The target is a bacterial nucleotidyltransferase domain-containing protein.

Target sequence: MVHRIVERFGPEKIILFGSHARGDAGPDSDVDLLVVMPVTGSKRDKMVEIGVALHDIPLPKDIIVTTPEDFEWRKEIVGTIERSAVQEGKVLYARTEYGAIHAPRSRVRAHSPSAA

Starting antibody Fv, with heavy chain (HC) and light chain (LC) each numbered sequentially: VH: EVQLQQSGPELVQPGASVKISCKTSGYTFTRYAIHWVKQSHGKSLEWIGGIWFDNGRTSYKQSFKDKATLTVDKSSSTAYMELNSLTSEDSAVYYCATTLFAYWGQGTLVTVSA VL: DILLTQSPAILSVSPGERVSFSCRASQSVEDGLHWFQQRINGSPRLLIEYAFKLISGIPSRFSGSGSGTDFTLTINSVESEDIADYYCQQLWELPVTFGSGTKLEIK

The predicted pose of the binder on its target:
């Protein structure tokens, strides 16, 4: 899943949040992904495009797209998905200035780990 | 679908330089990295470095910092690795690979004649 | 640098047997460990991402397990096409590192 999103869409960051990030997911729980990426058109169209690319994966999924700009200010606002992802999420992928890293699945609360 | 096509085999003399190409196809965006990997005969895979295609930013393993130079040409969708001051220890197969190593080139054999 | 140690260097098994490949990291990478297959004269092929996530198109006889520092790749019933070298890889931090590899031979 992560490798397909990265290789086909070139995001800046992918964060797992919700029940799977908390470790209390059931068999019917959605995999909640926040995809941080530049968008040149509609975010809704990009969310649909990513969903189509993952259609053959049998897991229930909820894909939310945010831009890097929106991510940076919304992560500080109570009630946003971005803030929830930062507080309880696990970074699955982060582009660093010097390379691509499968970031650890640890929580994003303090910092995303970086190897650079 | 993403594909990586590398340039053909190289036979070179010690002290020379070689420039290997890795042409990418199947991308509709430039936000991806190309990694370079060395494989000597009978040895493991060794990461040389990587370059972001959109801005040309590079990262190198310390041991390759003075040996390899990575560049990209956006207009031709091609990444390059130049190896300088070649010795017999540089004889290997060299691979390029995409951001998360999901796609690999076919490899380029470099042979440095003694 | 994160060192990945693979053991044994060579596994020799009969067709249909279950085989396991070991990879140990010098520090925790949580589940950020990935597995590759390389057949003779071929390029590396990604089999498993994130310790246990099977890549689409890879046969279901392949599976992965582990987290932290100890990881295992398993083939539950080896087939002749599985003759290859197998590598683990970490992308947790730069530099990217690979294990030394395990060669699978069929008796």
């Amino acid at each position: 899943m992560v490798h397909r999103i990265v290789e086909r869409f070139g995001p800046e960051k992918i964060i797992l949040f919700g029940s799977h990030a908390r470790g209390d997911a059931g068999p019917d729980s959605d995999v909640d992904l926040l995809v941080v990426m530049p968008v040149t058109g509609s975010k809704r169209d990009k969310m649909v495009e990513i969903g189509v690319a993952l259609h053959d994966i049998p897991l229930p999924k909820d894909i939310i797209v945010t831009t890097p700009e929106d991510f940076e200010w919304r992560k500080e606002i109570v009630g946003t998905i971005e803030r929830s992802a930062v507080q309880e999420g696990k970074v699955l992928y982060a582009r660093t200035e010097y390379g691509a890293i499968h970031a650890p699945r640890s929580r994003v609360r303090a910092h995303s780990p970086s190897a650079a | 679908e993403v594909q990586l096509q590398q340039s053909g085999p190289e036979l070179v003399q010690p002290g020379a330089s070689v420039k290997i190409s890795c042409k990418t196809s199947g991308y509709t965006f430039t936000r991806y990295a190309i990694h370079w990997v060395k494989q000597s005969h009978g040895k493991s895979l060794e990461w040389i470095g990587g370059i972001w295609f959109d801005n040309g930013r590079t990262s190198y393993k310390q041991s390759f910092k003075d040996k390899a130079t990575l560049t990209v040409d956006k207009s031709s969708s091609t990444a390059y690795m130049e190896l300088n001051s070649l010795t017999s220890e540089d004889s290997a197969v060299y691979y390029c690979a995409t951001t998360l190593f999901a796609y690999w080139g076919q490899g380029t054999l470099v042979t440095v004649s003694a | 640098d994160i060192l990945l140690t693979q053991s044994p260097a060579i596994l020799s098994v009969s067709p249909g047997e279950r085989v396991s490949f070991s990879c140990r990291a010098s520090q925790s990478v949580e589940d950020g460990l990935h597995w590759f297959q390389q057949r003779i004269n071929g390029s590396p092929r990604l089999l498993i991402e994130y310790a246990f996530k099977l890549i689409s198109g890879i046969p279901s006889r392949f599976s992965g397990s582990g987290s932290g520092t100890d990881f295992t790749l398993t083939i539950n019933s080896v087939e002749s096409e599985d003759i290859a070298d197998y590598y683990c890889q970490q992308l947790w931090e730069l530099p990217v590192t690979f294990g030394s590899g395990t060669k699978l031979e069929i008796k």

Every structure and binding outcome here comes from computation rather than experiment.

The first mutant replaces K with F at LC position 53, in CDR-L2, where the lysine makes no steady contact with the target. Predicted binding is enhanced, and this becomes the working design. The ring settles against target M1, V31 and L59, a hydrophobic patch that probably suits it better than a charged side chain.

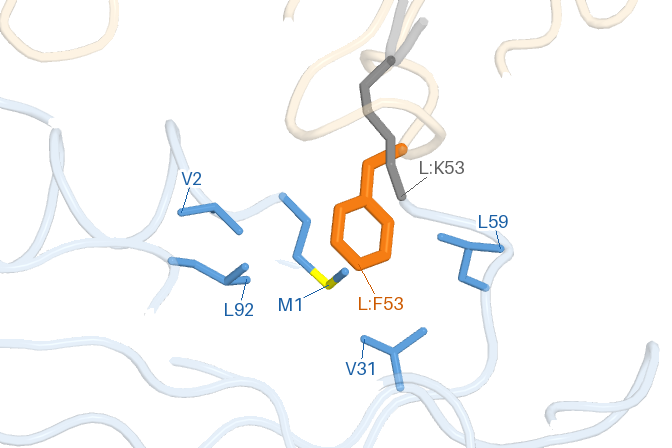
LC K to F at position 53 near target M1, V31 and L59, with the old side chain gray, the new one orange and target residues blue. Here and below, any dashes link polar atoms that lie close in one sampled model; the description keeps to bonds found in a majority of the models.

Next comes T to I at HC position 99, in CDR-H3, where the threonine rests against target V6 and Y93. Taken alone, this variant is expected to bind far less tightly than the working design, and it is dropped. No reliable pose emerges, so we can only guess that the site lacks room for isoleucine or needs the hydroxyl.

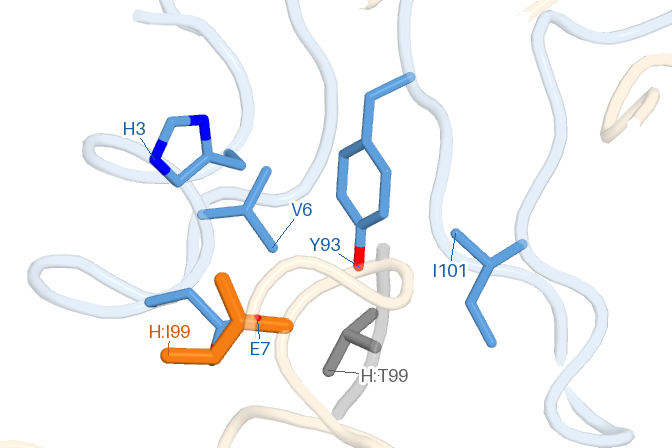
HC T to I at position 99, overlaid on the earlier pose, near target V6, E7 and Y93.

In CDR-H1 we have F to N at HC position 29, whose ring lies along target E7 through G10. The replacement is predicted to enhance affinity and joins the working design. Asparagine hydrogen-bonds to the backbone of target E7 and R8, although HC Y27 loses its bond to E7. Near the end of a helix, exposed backbone likely favors an amide over a ring.

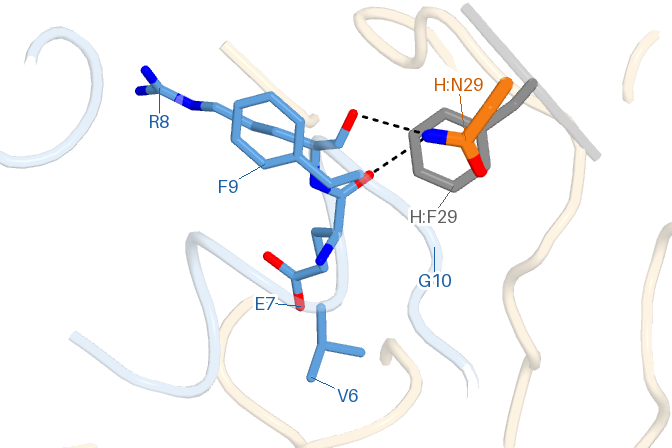
HC F to N at position 29 beside target E7 through G10.

One mutant pairs H to Y at HC position 35 with W to T at LC position 92. The histidine touches target Y98, while the tryptophan lies against target I101 and H102 and pairs backbones with H102. Applied together, they are predicted to be detrimental, and neither is kept. The pose shifts, the tyrosine meets target I101, and the threonine has no steady partner. Losing the broad indole could be costly, but the two effects cannot be separated.

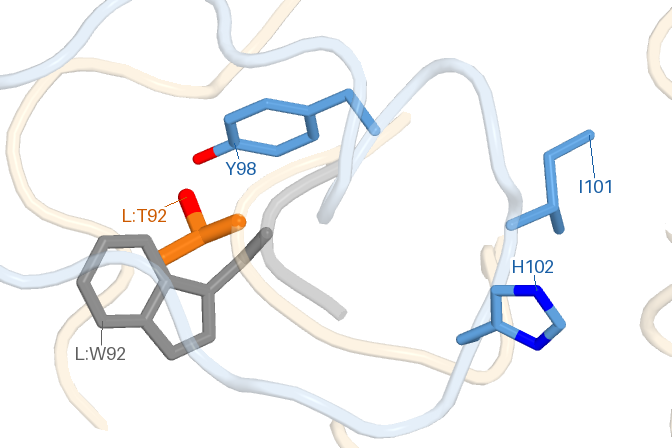
LC W to T at position 92 near target I101 and H102.

Back in CDR-H3, we take T to V at both HC positions 98 and 99. The former hydrogen-bonds to target E7, and the latter contacts target V6 and Y93. This variant is predicted to bind worse and is set aside. HC V98 loses touch with the target, while HC V99 lies against target H3, V6 and E7. Valine has nearly threonine's shape, which points to the missing hydroxyls, though either position could be responsible.

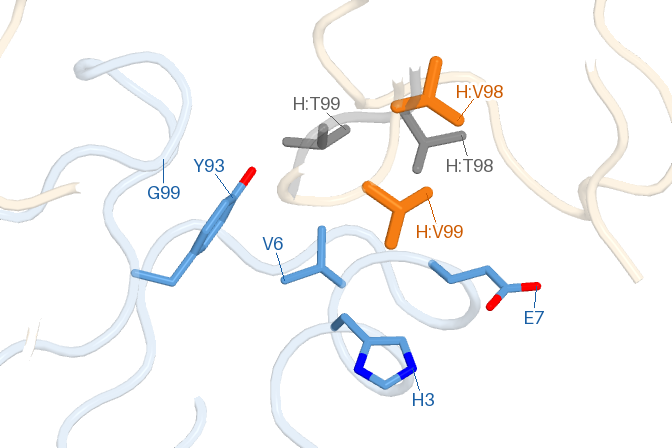
HC T to V at positions 98 and 99 near target H3, V6, E7 and Y93.

The next mutant combines D to L at LC position 31, which forms a salt bridge with target K90, and V to Y at LC position 96, which has no steady contact. Modelled binding improves, and both enter the working design. Leucine packs against K90, presumably along its aliphatic stem. Tyrosine reaches from CDR-L3 to target A100 and hydrogen-bonds to the backbone of target Y98 and A100. The added packing may outweigh the lost salt bridge, but neither replacement can take sole credit.

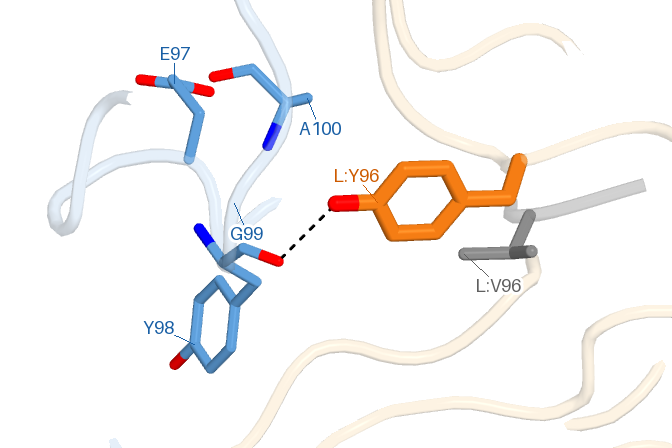
LC V to Y at position 96 beside target E97 through A100.

Returning to LC position 53, we replace F with Q where the ring covers target M1, V31 and L59. On its own, this is expected to loosen binding, so phenylalanine stays. Glutamine keeps only L59. Like the lysine result, this suggests the patch wants a large nonpolar surface.

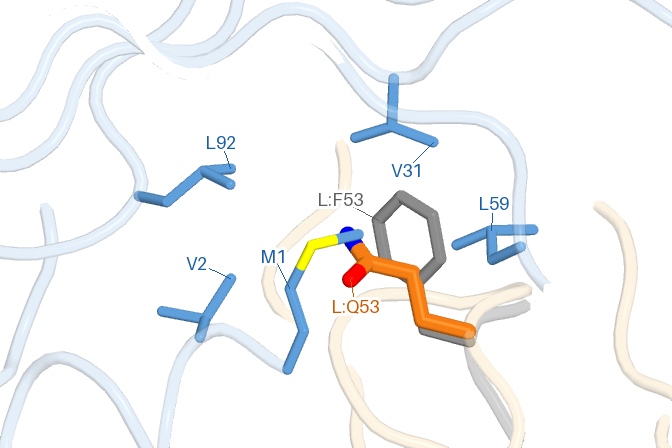
LC F to Q at position 53 near target M1, V31 and L59.

In CDR-H2, I to E at HC position 51 changes a residue that only grazes target Y98. The prediction is affinity-neutral, and the working design stands. Glutamate finds no steady partner, so this side chain seems to contribute little to recognition.

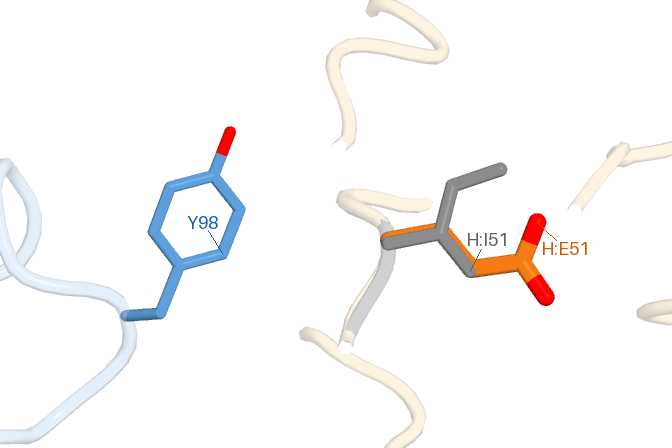
HC I to E at position 51 near target Y98.

With L to P at HC position 100, we alter a CDR-H3 residue nestled among target V2, H3, V6, Y93 and G99. This is predicted to be neutral for binding, and leucine is retained. Proline holds only H3 and V6, and HC T99 loses V6. The contacts do not explain why that costs so little.

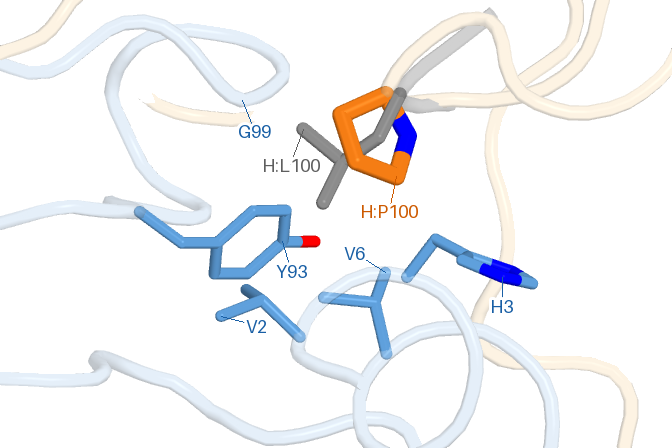
HC L to P at position 100 among target V2, H3, V6, Y93 and G99.

Then comes S to H at LC position 56, where the serine brushes target R4 and D56. The variant is predicted to bind about equally and is not adopted. Histidine packs against D56 and hydrogen-bonds to it, but a bond at the interface rim may merely substitute for one to water.

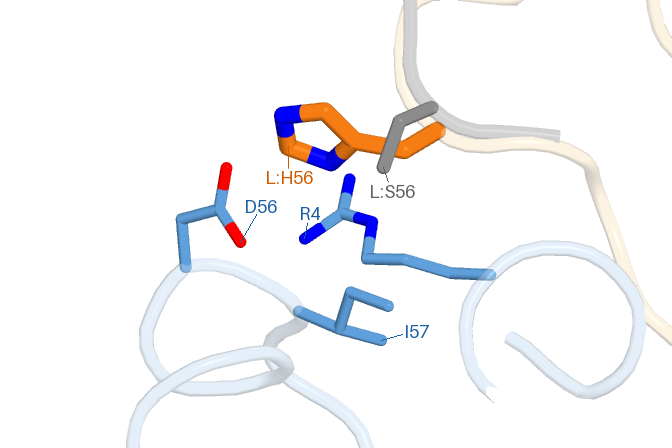
LC S to H at position 56 near target R4 and D56.

Another mutant has Y to M at LC position 96, where the tyrosine touches target A100 and bonds to the backbone of target Y98 and A100. Computed binding is preserved, and tyrosine remains. Methionine lies against target G99 and A100 without those bonds, suggesting that filling the space is enough.

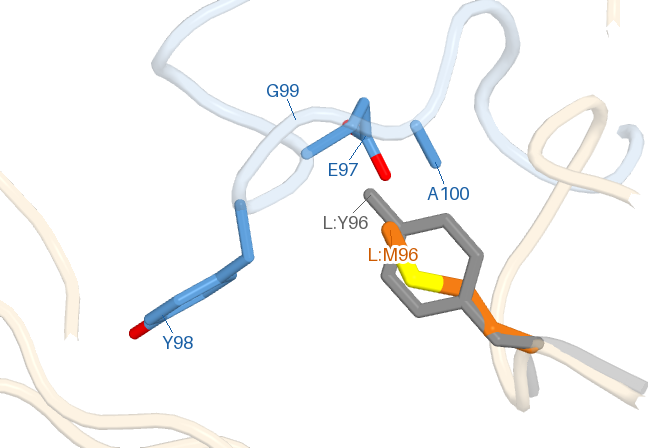
LC Y to M at position 96 beside target Y98, G99 and A100.

We revisit HC position 100 with L to V, where leucine spans target V2, H3, V6, Y93 and G99. By itself, this variant is expected to bind about as tightly as the working design, which is unchanged. Valine contacts just H3 and Y93. As with proline, a compact nonpolar residue appears sufficient.

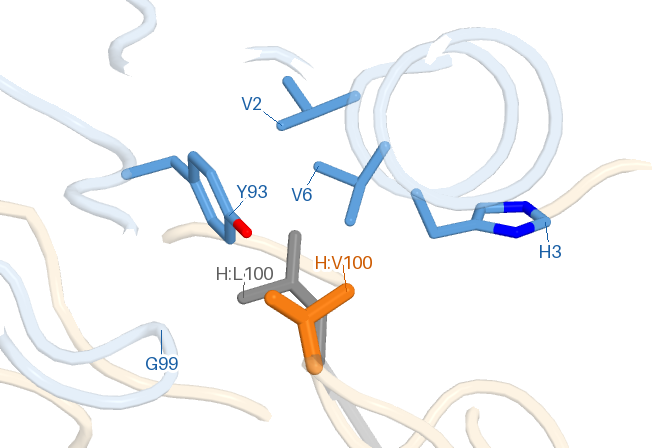
HC L to V at position 100 among target V2, H3, V6 and Y93.

Y to F at LC position 96 removes the hydroxyl from the residue bonded to the backbone of target Y98 and A100. This is expected to be affinity-neutral and is not carried forward. The ring packs against target G99 and A100, as methionine does, so the hydrogen bonds again look dispensable.

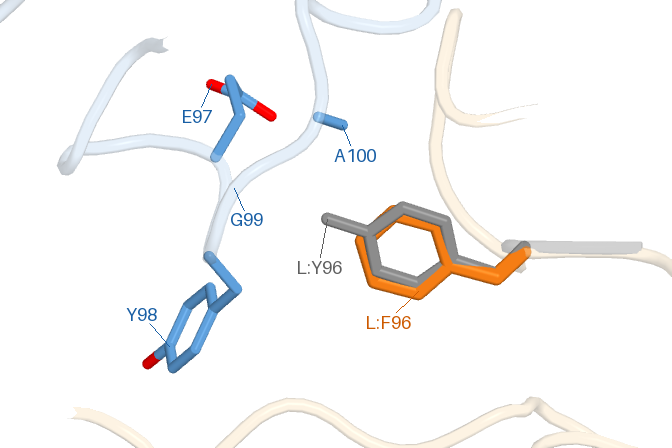
LC Y to F at position 96 beside target Y98, G99 and A100.

Now H to M at HC position 35 accompanies L to Y at HC position 100. The histidine touches target Y98 and bonds to its backbone, while the leucine contacts target V2, H3, V6, Y93 and G99. The pair is predicted to be severely detrimental and is discarded. Methionine keeps the packing but not the bond. Tyrosine keeps most of leucine's partners and adds a bond to the backbone of target L92. The contacts hardly account for such a loss; crowding by the ring or disturbed packing around position 35 might.

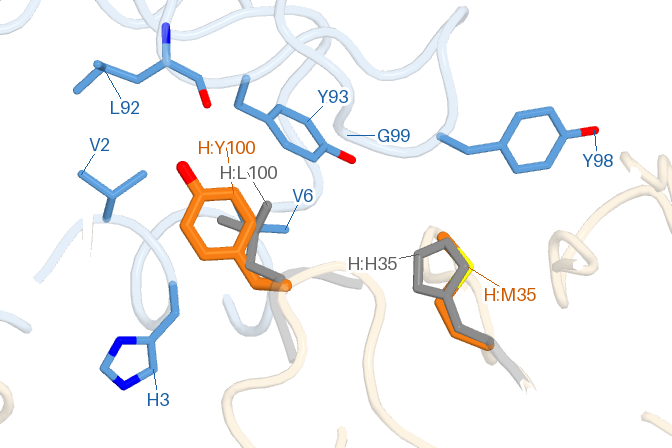
HC L to Y at position 100 and H to M at position 35 near target V2, V6, L92, Y93 and Y98.

In CDR-L3, L to E at LC position 91 changes a residue whose backbone pairs with that of target I101. The variant is predicted to bind worse, so leucine stays. The pairing survives, but HC H35 loses target Y98 and HC L100 loses target G99. The effect looks indirect, perhaps from a charge unsettling the packing between the antibody's loops.

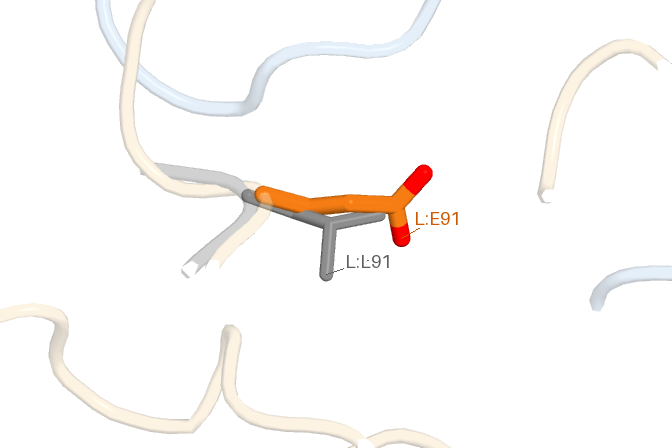
LC L to E at position 91, with no target residue close enough to draw.

A to V at HC position 102 enlarges a CDR-H3 residue that sits against target H3. Predicted binding is diminished, and alanine is kept. Valine still touches that histidine, but neighboring HC Y103 no longer does. The branched side chain may be too bulky this close to the helix.

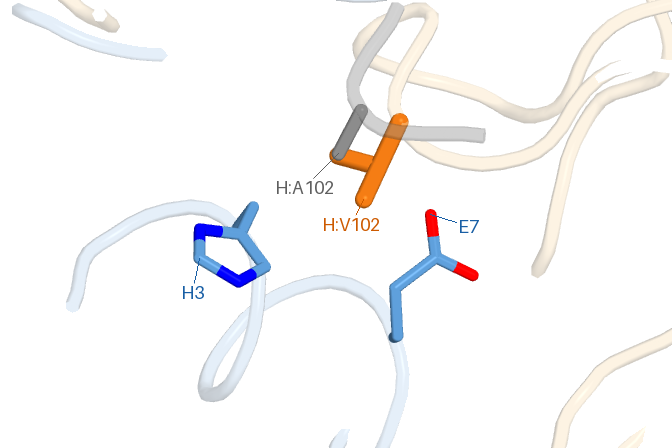
HC A to V at position 102 near target H3 and E7.

In CDR-H2, G to D at HC position 50 comes with S to N at HC position 59. The glycine skims target Y98 and the serine packs against it. Together they are expected to leave binding about as tight as before, and neither is adopted. Both new residues meet Y98 much as the old ones do, while HC H35 and T58 lose their hold on it, so those contacts seem individually expendable in this setting.

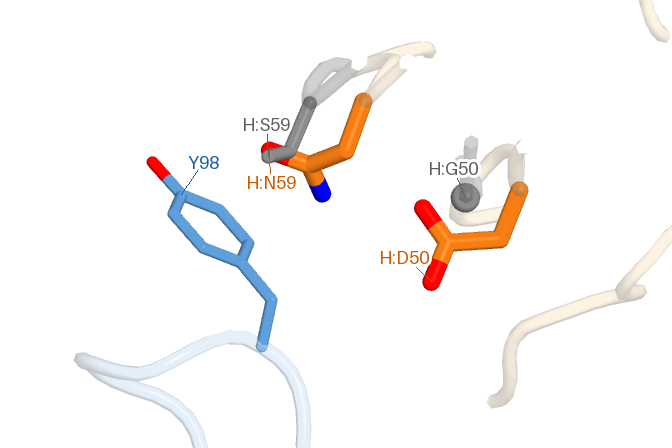
HC G to D at position 50 and S to N at position 59 near target Y98.

The best design overall carries F to N at HC position 29 and, in the LC, D to L at position 31, K to F at position 53 and V to Y at position 96. Its modelled interface is confident, and it is predicted to bind far better than the start.

Final sequence: VH: EVQLQQSGPELVQPGASVKISCKTSGYTNTRYAIHWVKQSHGKSLEWIGGIWFDNGRTSYKQSFKDKATLTVDKSSSTAYMELNSLTSEDSAVYYCATTLFAYWGQGTLVTVSA VL: DILLTQSPAILSVSPGERVSFSCRASQSVELGLHWFQQRINGSPRLLIEYAFFLISGIPSRFSGSGSGTDFTLTINSVESEDIADYYCQQLWELPYTFGSGTKLEIK

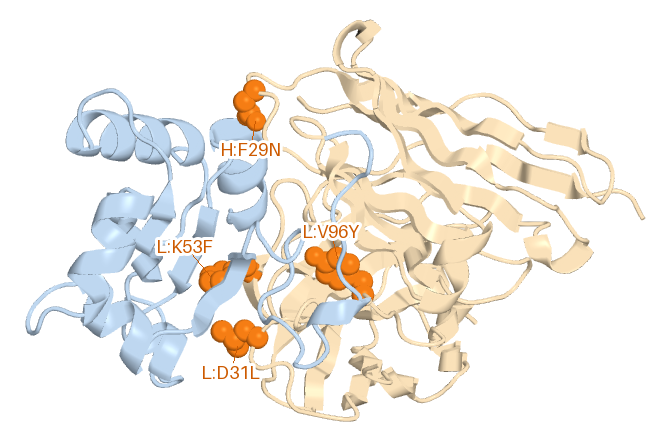
The whole final complex, with the target pale blue, the binder pale orange and side chains that differ from the start as orange spheres.

The predictions favor a binder that holds both the target's N-terminal helix and its loop from R95 to P104. On the helix side, they favor an aromatic ring at LC 53 over target M1, V31 and L59, and an amide at HC 29 for the backbone of target E7 and R8. CDR-H3, facing target H3, V6 and Y93, does best with threonines at HC 98 and 99, a small or medium nonpolar residue at HC 100, and alanine at HC 102.

Along the loop, the model retains HC D54 paired with target R95, HC W52 against target R95 and Y98, and the backbones of LC L91 and W92 bonded to target I101 and H102. LC 96 accepts Y, F or M, and its gain is seen only together with leucine at LC 31.

The predictions argue against polar residues at LC 53, a charge at LC 91, isoleucine at HC 99 and extra bulk at HC 102. Replacing HC H35 along with either a smaller LC 92 or a tyrosine at HC 100 is also disfavored, though the blame within each pair remains unresolved.